# Designing a minibinder for a PAS domain-containing protein

The target is a PAS domain-containing protein from Hyphomicrobiales, and the binder is an 80-residue helical miniprotein. All structures and outcomes here are model predictions, untested by experiment.

Target sequence: MEGMFRDARLAHLFDYWRERRGNRPAPARRNIRPMEIPSILSIIHLIDVYENPLAFRHRLIGSEIIEALGRDVTGKWVDEEIYGEMAGEVFDGLAAVAWEMRPYRRLSRLDWIARPWLAMESLEMPLLDDDGRVNMILVGSSHFTVGADWGVARRLSWPITV

Starting binder: MTDAELAAEALDKRLHDIRAWILEVGDLSLEEFKEKLRASFEVVRQELPQVDSEVFSRVEERHFRAGVAEWEELYGARHR

The binder's Trp21, in the loop after helix 1, lies against the target's Arg29, Pro34, Leu41, Ile44, Leu46 and Leu60. On helix 1, Lys13 forms a salt bridge with target Glu67, Asp17 hydrogen-bonds to target Ser63, and Ala20 rests on target Leu60. On helix 2, Glu24 pairs with target Arg29 and Arg59.

Each candidate changes the binder and is compared with the baseline, the best design so far.

## The hydrophobic patch and its rim

Will Trp21Val with Val43Thr let the binder engage the target more strongly?

Result: No, predicted binding is far weaker, and no reliable pose emerges. Val43, on helix 3, only grazed target Met35, so the likelier cause is that valine cannot cover the patch spanned by tryptophan.

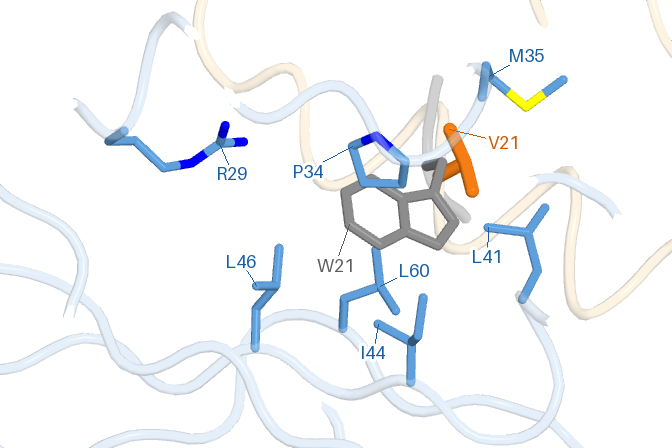
Trp21Val near target Pro34, Leu41 and Leu60, with the old side chain gray, the new one orange and target residues blue. These views use one predicted model apiece and draw its polar contacts as dashes; some don't hold up in repeat predictions, and the text doesn't count them.

Do Ala20Phe, Glu24Arg and Val43Asn make the association less stable?

Result: Yes, far less stable in the model, which cannot place the binder confidently. Arg24 would face the two target arginines that glutamate attracted, and Phe20 may crowd target Leu60.

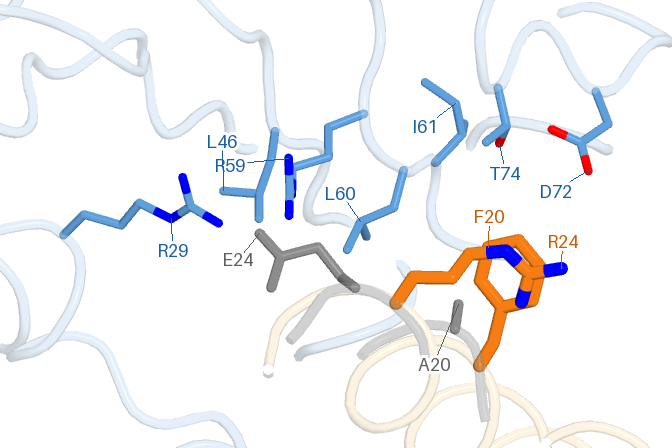
Glu24Arg and Ala20Phe near target Arg29, Arg59 and Leu60.

Are Asp17Asn, Ala20Val and Glu24Phe an upgrade for binding?

Result: No, they are a large predicted downgrade, with no dependable pose. Val20 adds bulk beside target Leu60, while both acids disappear. Losing the salt bridges and altering the partner of target Ser63 could each contribute.

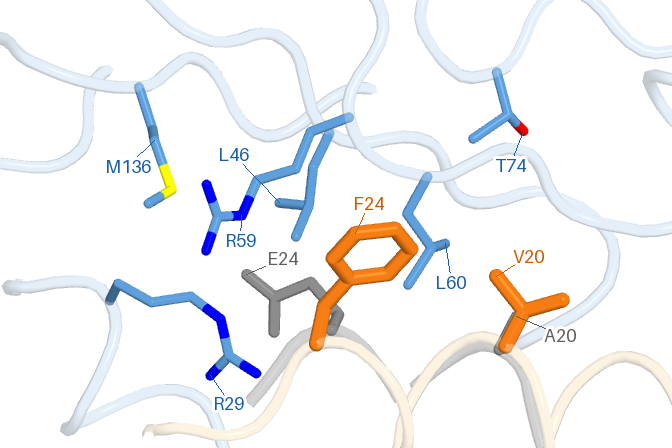
Glu24Phe and Ala20Val near target Arg29, Arg59 and Leu60, with the variant laid onto the earlier design's pose.

Will Asp17Ala with Glu24Gln strengthen engagement?

Result: No, expected binding is much weaker, and the pose is again uncertain. Alanine's side chain cannot hydrogen-bond to target Ser63, and glutamine keeps glutamate's shape without its charge. At least one acid appears important.

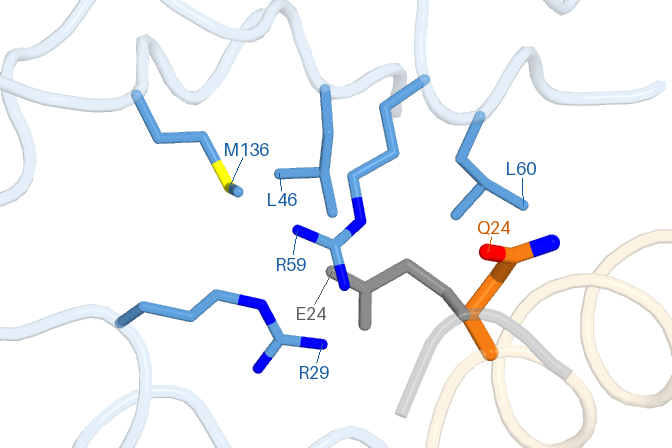
Glu24Gln near target Arg29 and Arg59.

## The flanks of the site

Do Arg14Met and Leu23Glu destabilize the association?

Result: No, it is predicted to become more stable, and this candidate becomes the baseline. On helix 1, Met14 settles against target Pro38, which arginine only brushed. On helix 2, Glu23 just reaches target Arg59, where leucine had no steady contact. Glu24 trades packing on target Leu46 and Arg59 for Pro34. Better nonpolar fit and added negative charge may both help.

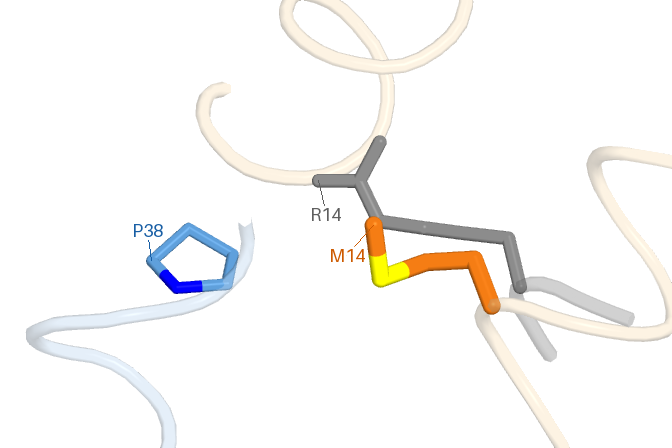
Arg14Met beside target Pro38.

Do His16Tyr, Lys36Phe and Ser40Ala improve on the baseline?

Result: Yes, they are a predicted upgrade, and all three carry forward. On helix 1, Tyr16 turns histidine's glancing contacts into packing on target Ser63 and Ile66 and a hydrogen bond to Asp72. On helix 3, Phe36 covers target Pro34, Met35 and Leu41, where lysine reached only Met35, while Ala40 eases off target Pro38. The added aromatic coverage plausibly explains the gain.

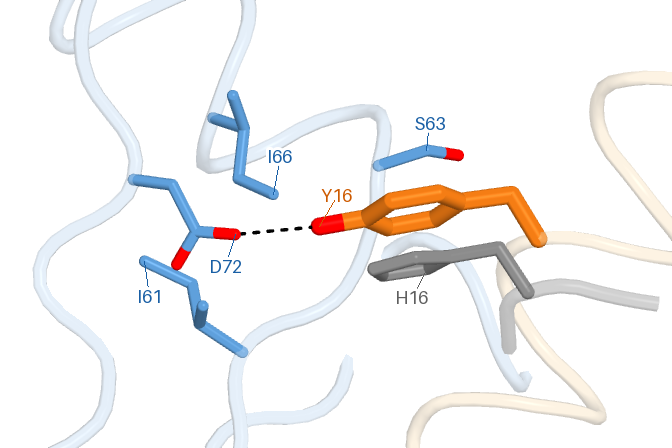
His16Tyr near target Ser63, Ile66 and Asp72.

Will Tyr16Ile with Ala40Ser make the binder hold more strongly?

Result: No, predicted binding is about the same, so the baseline stays. Ile16 loses all of tyrosine's steady contacts, and Ser40, like alanine, only skims target Pro38. Tyr16 therefore looks dispensable, which points tentatively to Phe36 as the source of the previous gain.

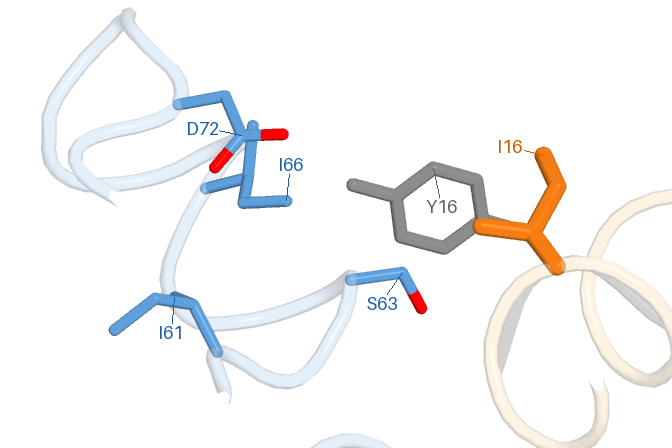
Tyr16Ile near target Ser63, Ile66 and Asp72.

Do Tyr16Lys, Phe36Glu and Ala39Leu make the complex less stable?

Result: Yes, the computed loss is large. Lys16 merely brushes target Ile66, and Leu39 on helix 3 loses alanine's faint contact with target Pro38. Glu36 keeps target Met35 but gives up Pro34 and Leu41. Since tyrosine could be replaced before, a charge on this nonpolar surface is the leading suspect.

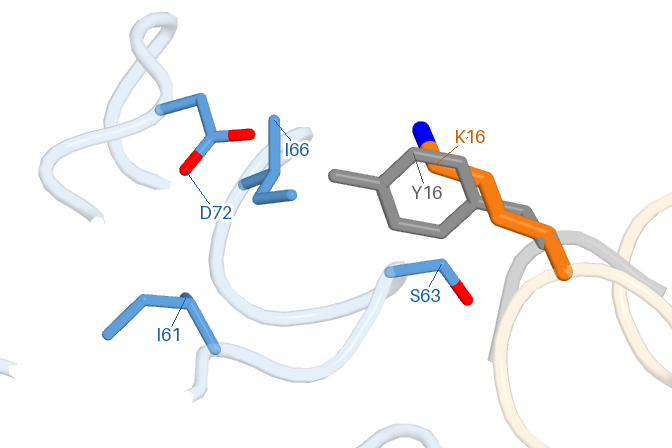
Tyr16Lys near target Ile66 and Asp72.

## Along helices 1 and 2

Is Asp17Ser with Trp21Met an upgrade?

Result: No, it is a steep predicted downgrade. Ser17 keeps the hydrogen bond to the backbone of target Ser63 but loses the other one, along with packing on target Leu41 and Ser42. Met21 still reaches the hydrophobic patch, though a flexible chain probably fills it less well than a broad ring. Binder Tyr16 also disengages.

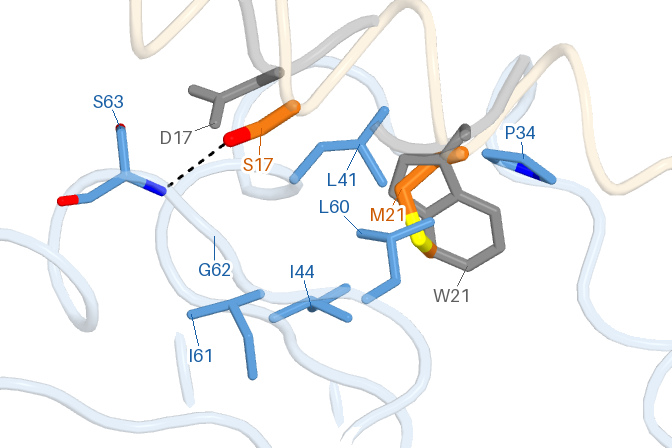
Trp21Met and Asp17Ser near target Leu41, Leu60 and Ser63.

Will Met14Lys, Ala20Ser and Asp27Glu tighten engagement?

Result: No, modelled binding is far weaker. Lys14 loses methionine's light touch on target Pro38, and polar Ser20 draws back from target Leu60. On helix 2, Glu27 drops aspartate's salt bridge to target Arg33, and Tyr16 loses its contacts too. Several modest losses may add up.

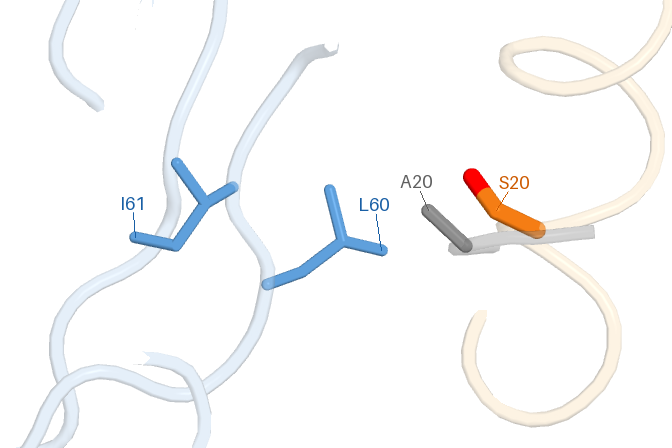
Ala20Ser near target Leu60 and Ile61.

Do Ala10Gly and Ile22Ser weaken the association?

Result: No, the model finds it more stable, and this becomes the baseline. Neither position, on helices 1 and 2 respectively, steadily touches the target before or after. Nearby contacts shift, with Trp21 exchanging target Leu41 for Ile32, but they do not clearly explain the gain.

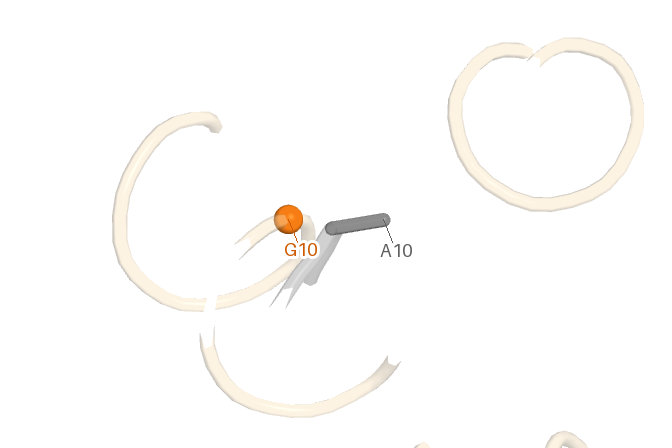
Ala10Gly, with no target residue close enough to be drawn.

Are Lys13Asn, Met14Arg and Leu28Gln an upgrade?

Result: No, they are a major downgrade in predicted binding. Asn13 still lies against target Ser63 but loses the salt bridge to Glu67. Arg14, like methionine, makes only marginal contacts. In the loop after helix 2, Gln28 gives up leucine's packing on target Met35. The lost charge pair and nonpolar contact are both plausible causes.

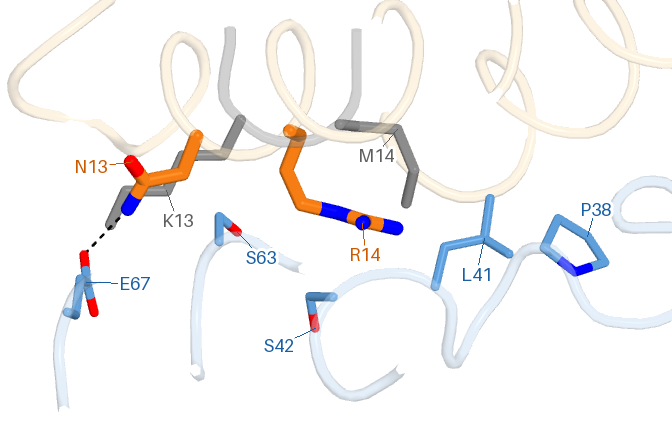
Lys13Asn and Met14Arg near target Pro38, Ser63 and Glu67.

Will Met14Val with Trp21Met let the binder engage more strongly?

Result: No, it is expected to engage far less strongly. Val14 loses contacts that were already faint. Met21 gains target Leu41 and a backbone hydrogen bond to Arg29, but loses Ile32 and Leu46. Both Met21 candidates fare badly, suggesting that the patch prefers tryptophan's shape.

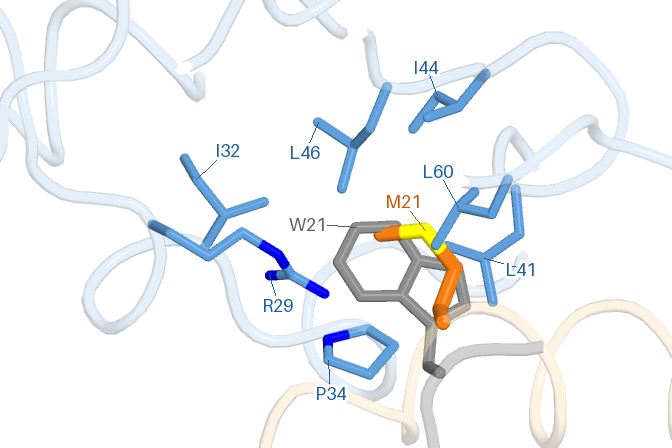
Trp21Met among target Ile32, Pro34, Leu46 and Leu60.

## The arginine rim and the surface around Met35

Do Glu24Phe and Ala40Leu make the association less stable?

Result: Yes, predicted stability falls sharply. Phe24 lies against target Arg29, Leu46, Arg59 and Leu60, and Leu40 reaches target Met35 and Pro38. However, the salt bridge to target Arg29 disappears, and binder Leu28 leaves Met35. The extra packing apparently cannot repay these losses.

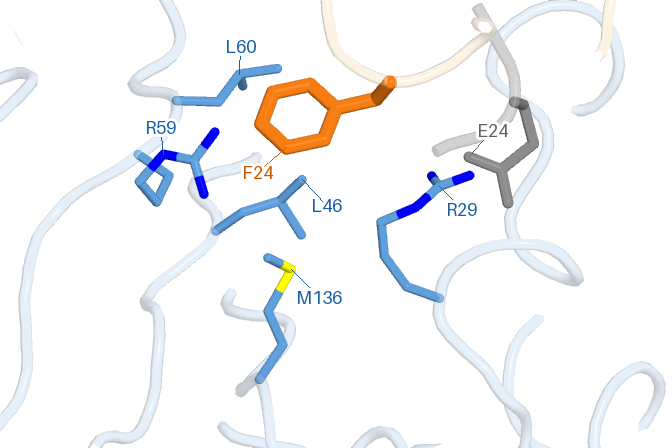
Glu24Phe near target Arg29 and Arg59, with the old binder laid onto the new pose.

Is Asp17Asn with Leu28Glu a step up for binding?

Result: No, it is a large step down in the model, and the pose shifts. Asn17 keeps both hydrogen bonds to target Ser63, though a neutral amide may make them weaker. Glu28 loses leucine's contact with target Met35, a poor partner for a charge. Either change could be responsible.

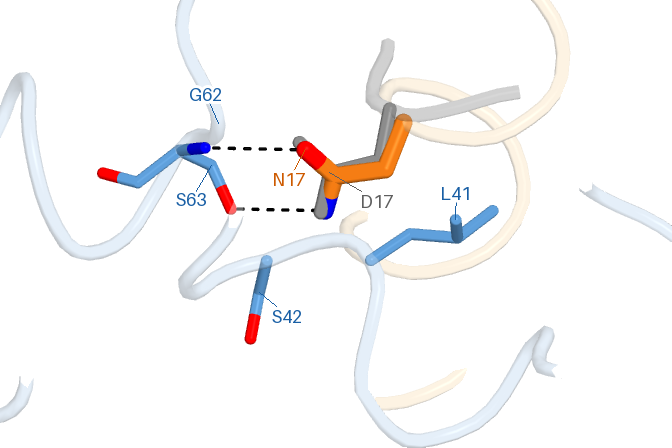
Asp17Asn near target Leu41, Ser42 and Ser63.

Will Tyr16Phe, Glu24Lys and Leu28Gln strengthen the binder's hold?

Result: No, the predicted hold is far weaker. Phe16 still rests on target Ile66 but lacks the hydroxyl that reached Asp72. Lys24 loses the salt bridge and is probably repelled by the target arginines. Gln28 again leaves target Met35, and Phe36 slips off target Pro34 and Leu41.

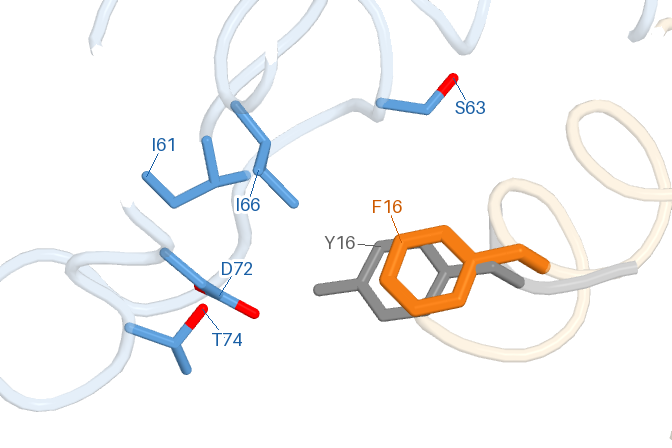
Tyr16Phe near target Ser63, Ile66 and Asp72.

Do Ala20Gln, Glu23Asn and Glu24Leu destabilize the complex?

Result: Yes, computed stability is lower. Gln20 keeps alanine's contact with target Leu60, but Asn23 loses a salt bridge to target Arg59 and Leu24 loses the one to Arg29. Leucine instead lies against both arginines and Leu60, which may partly compensate. Binder Leu28 and Phe36 also lose packing.

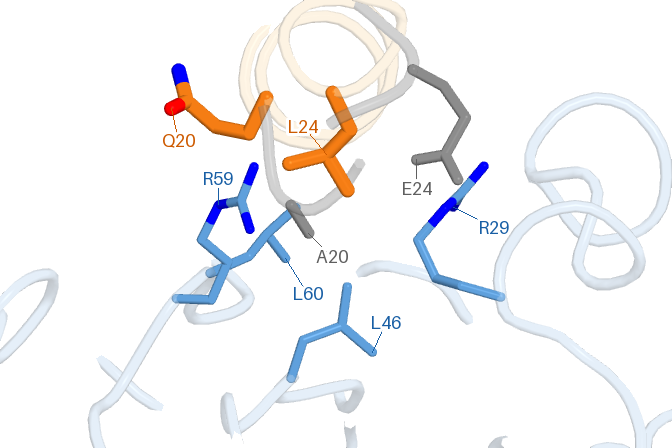
Glu24Leu and Ala20Gln near target Arg29, Arg59 and Leu60, with the old binder laid onto the new pose.

## What this target wants from a binder

The best design carries Ala10Gly, Arg14Met, His16Tyr, Ile22Ser, Leu23Glu, Lys36Phe and Ser40Ala. Its interface is modelled with confidence, and its predicted binding is far better than the starting design's.

Final binder: MTDAELAAEGLDKMLYDIRAWSEEVGDLSLEEFKEFLRAAFEVVRQELPQVDSEVFSRVEERHFRAGVAEWEELYGARHR

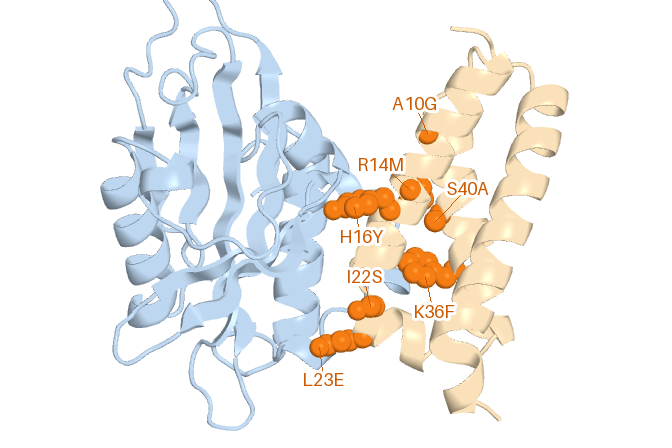
The final complex, with the target pale blue, the binder pale orange and side chains that differ from the start as orange spheres.

Every candidate combines changes, so preferences at single positions are inferences. The predictions favor a nonpolar center: Trp21 on the target patch of Ile32, Pro34, Ile44, Leu46 and Leu60, with small Ala20 alongside. They also favor Phe36 over target Pro34, Met35 and Leu41, and Leu28 on target Met35. Binder Val43 extends this surface to target Pro38 and Ser39.

Around that center, they favor matched polar partners: Glu24 for target Arg29, Glu23 for target Arg59, Asp17 for target Ser63 and Lys13 for target Glu67. Tyr16 fits against target Ile66 and Asp72 but appears replaceable by isoleucine.

The predictions argue against shrinking Trp21, removing the charge at binder position 17 or 24, reversing it at 24, and putting glutamate at 28 or 36 or glutamine at 28. Added packing at the arginine rim is not predicted to make up for a lost salt bridge.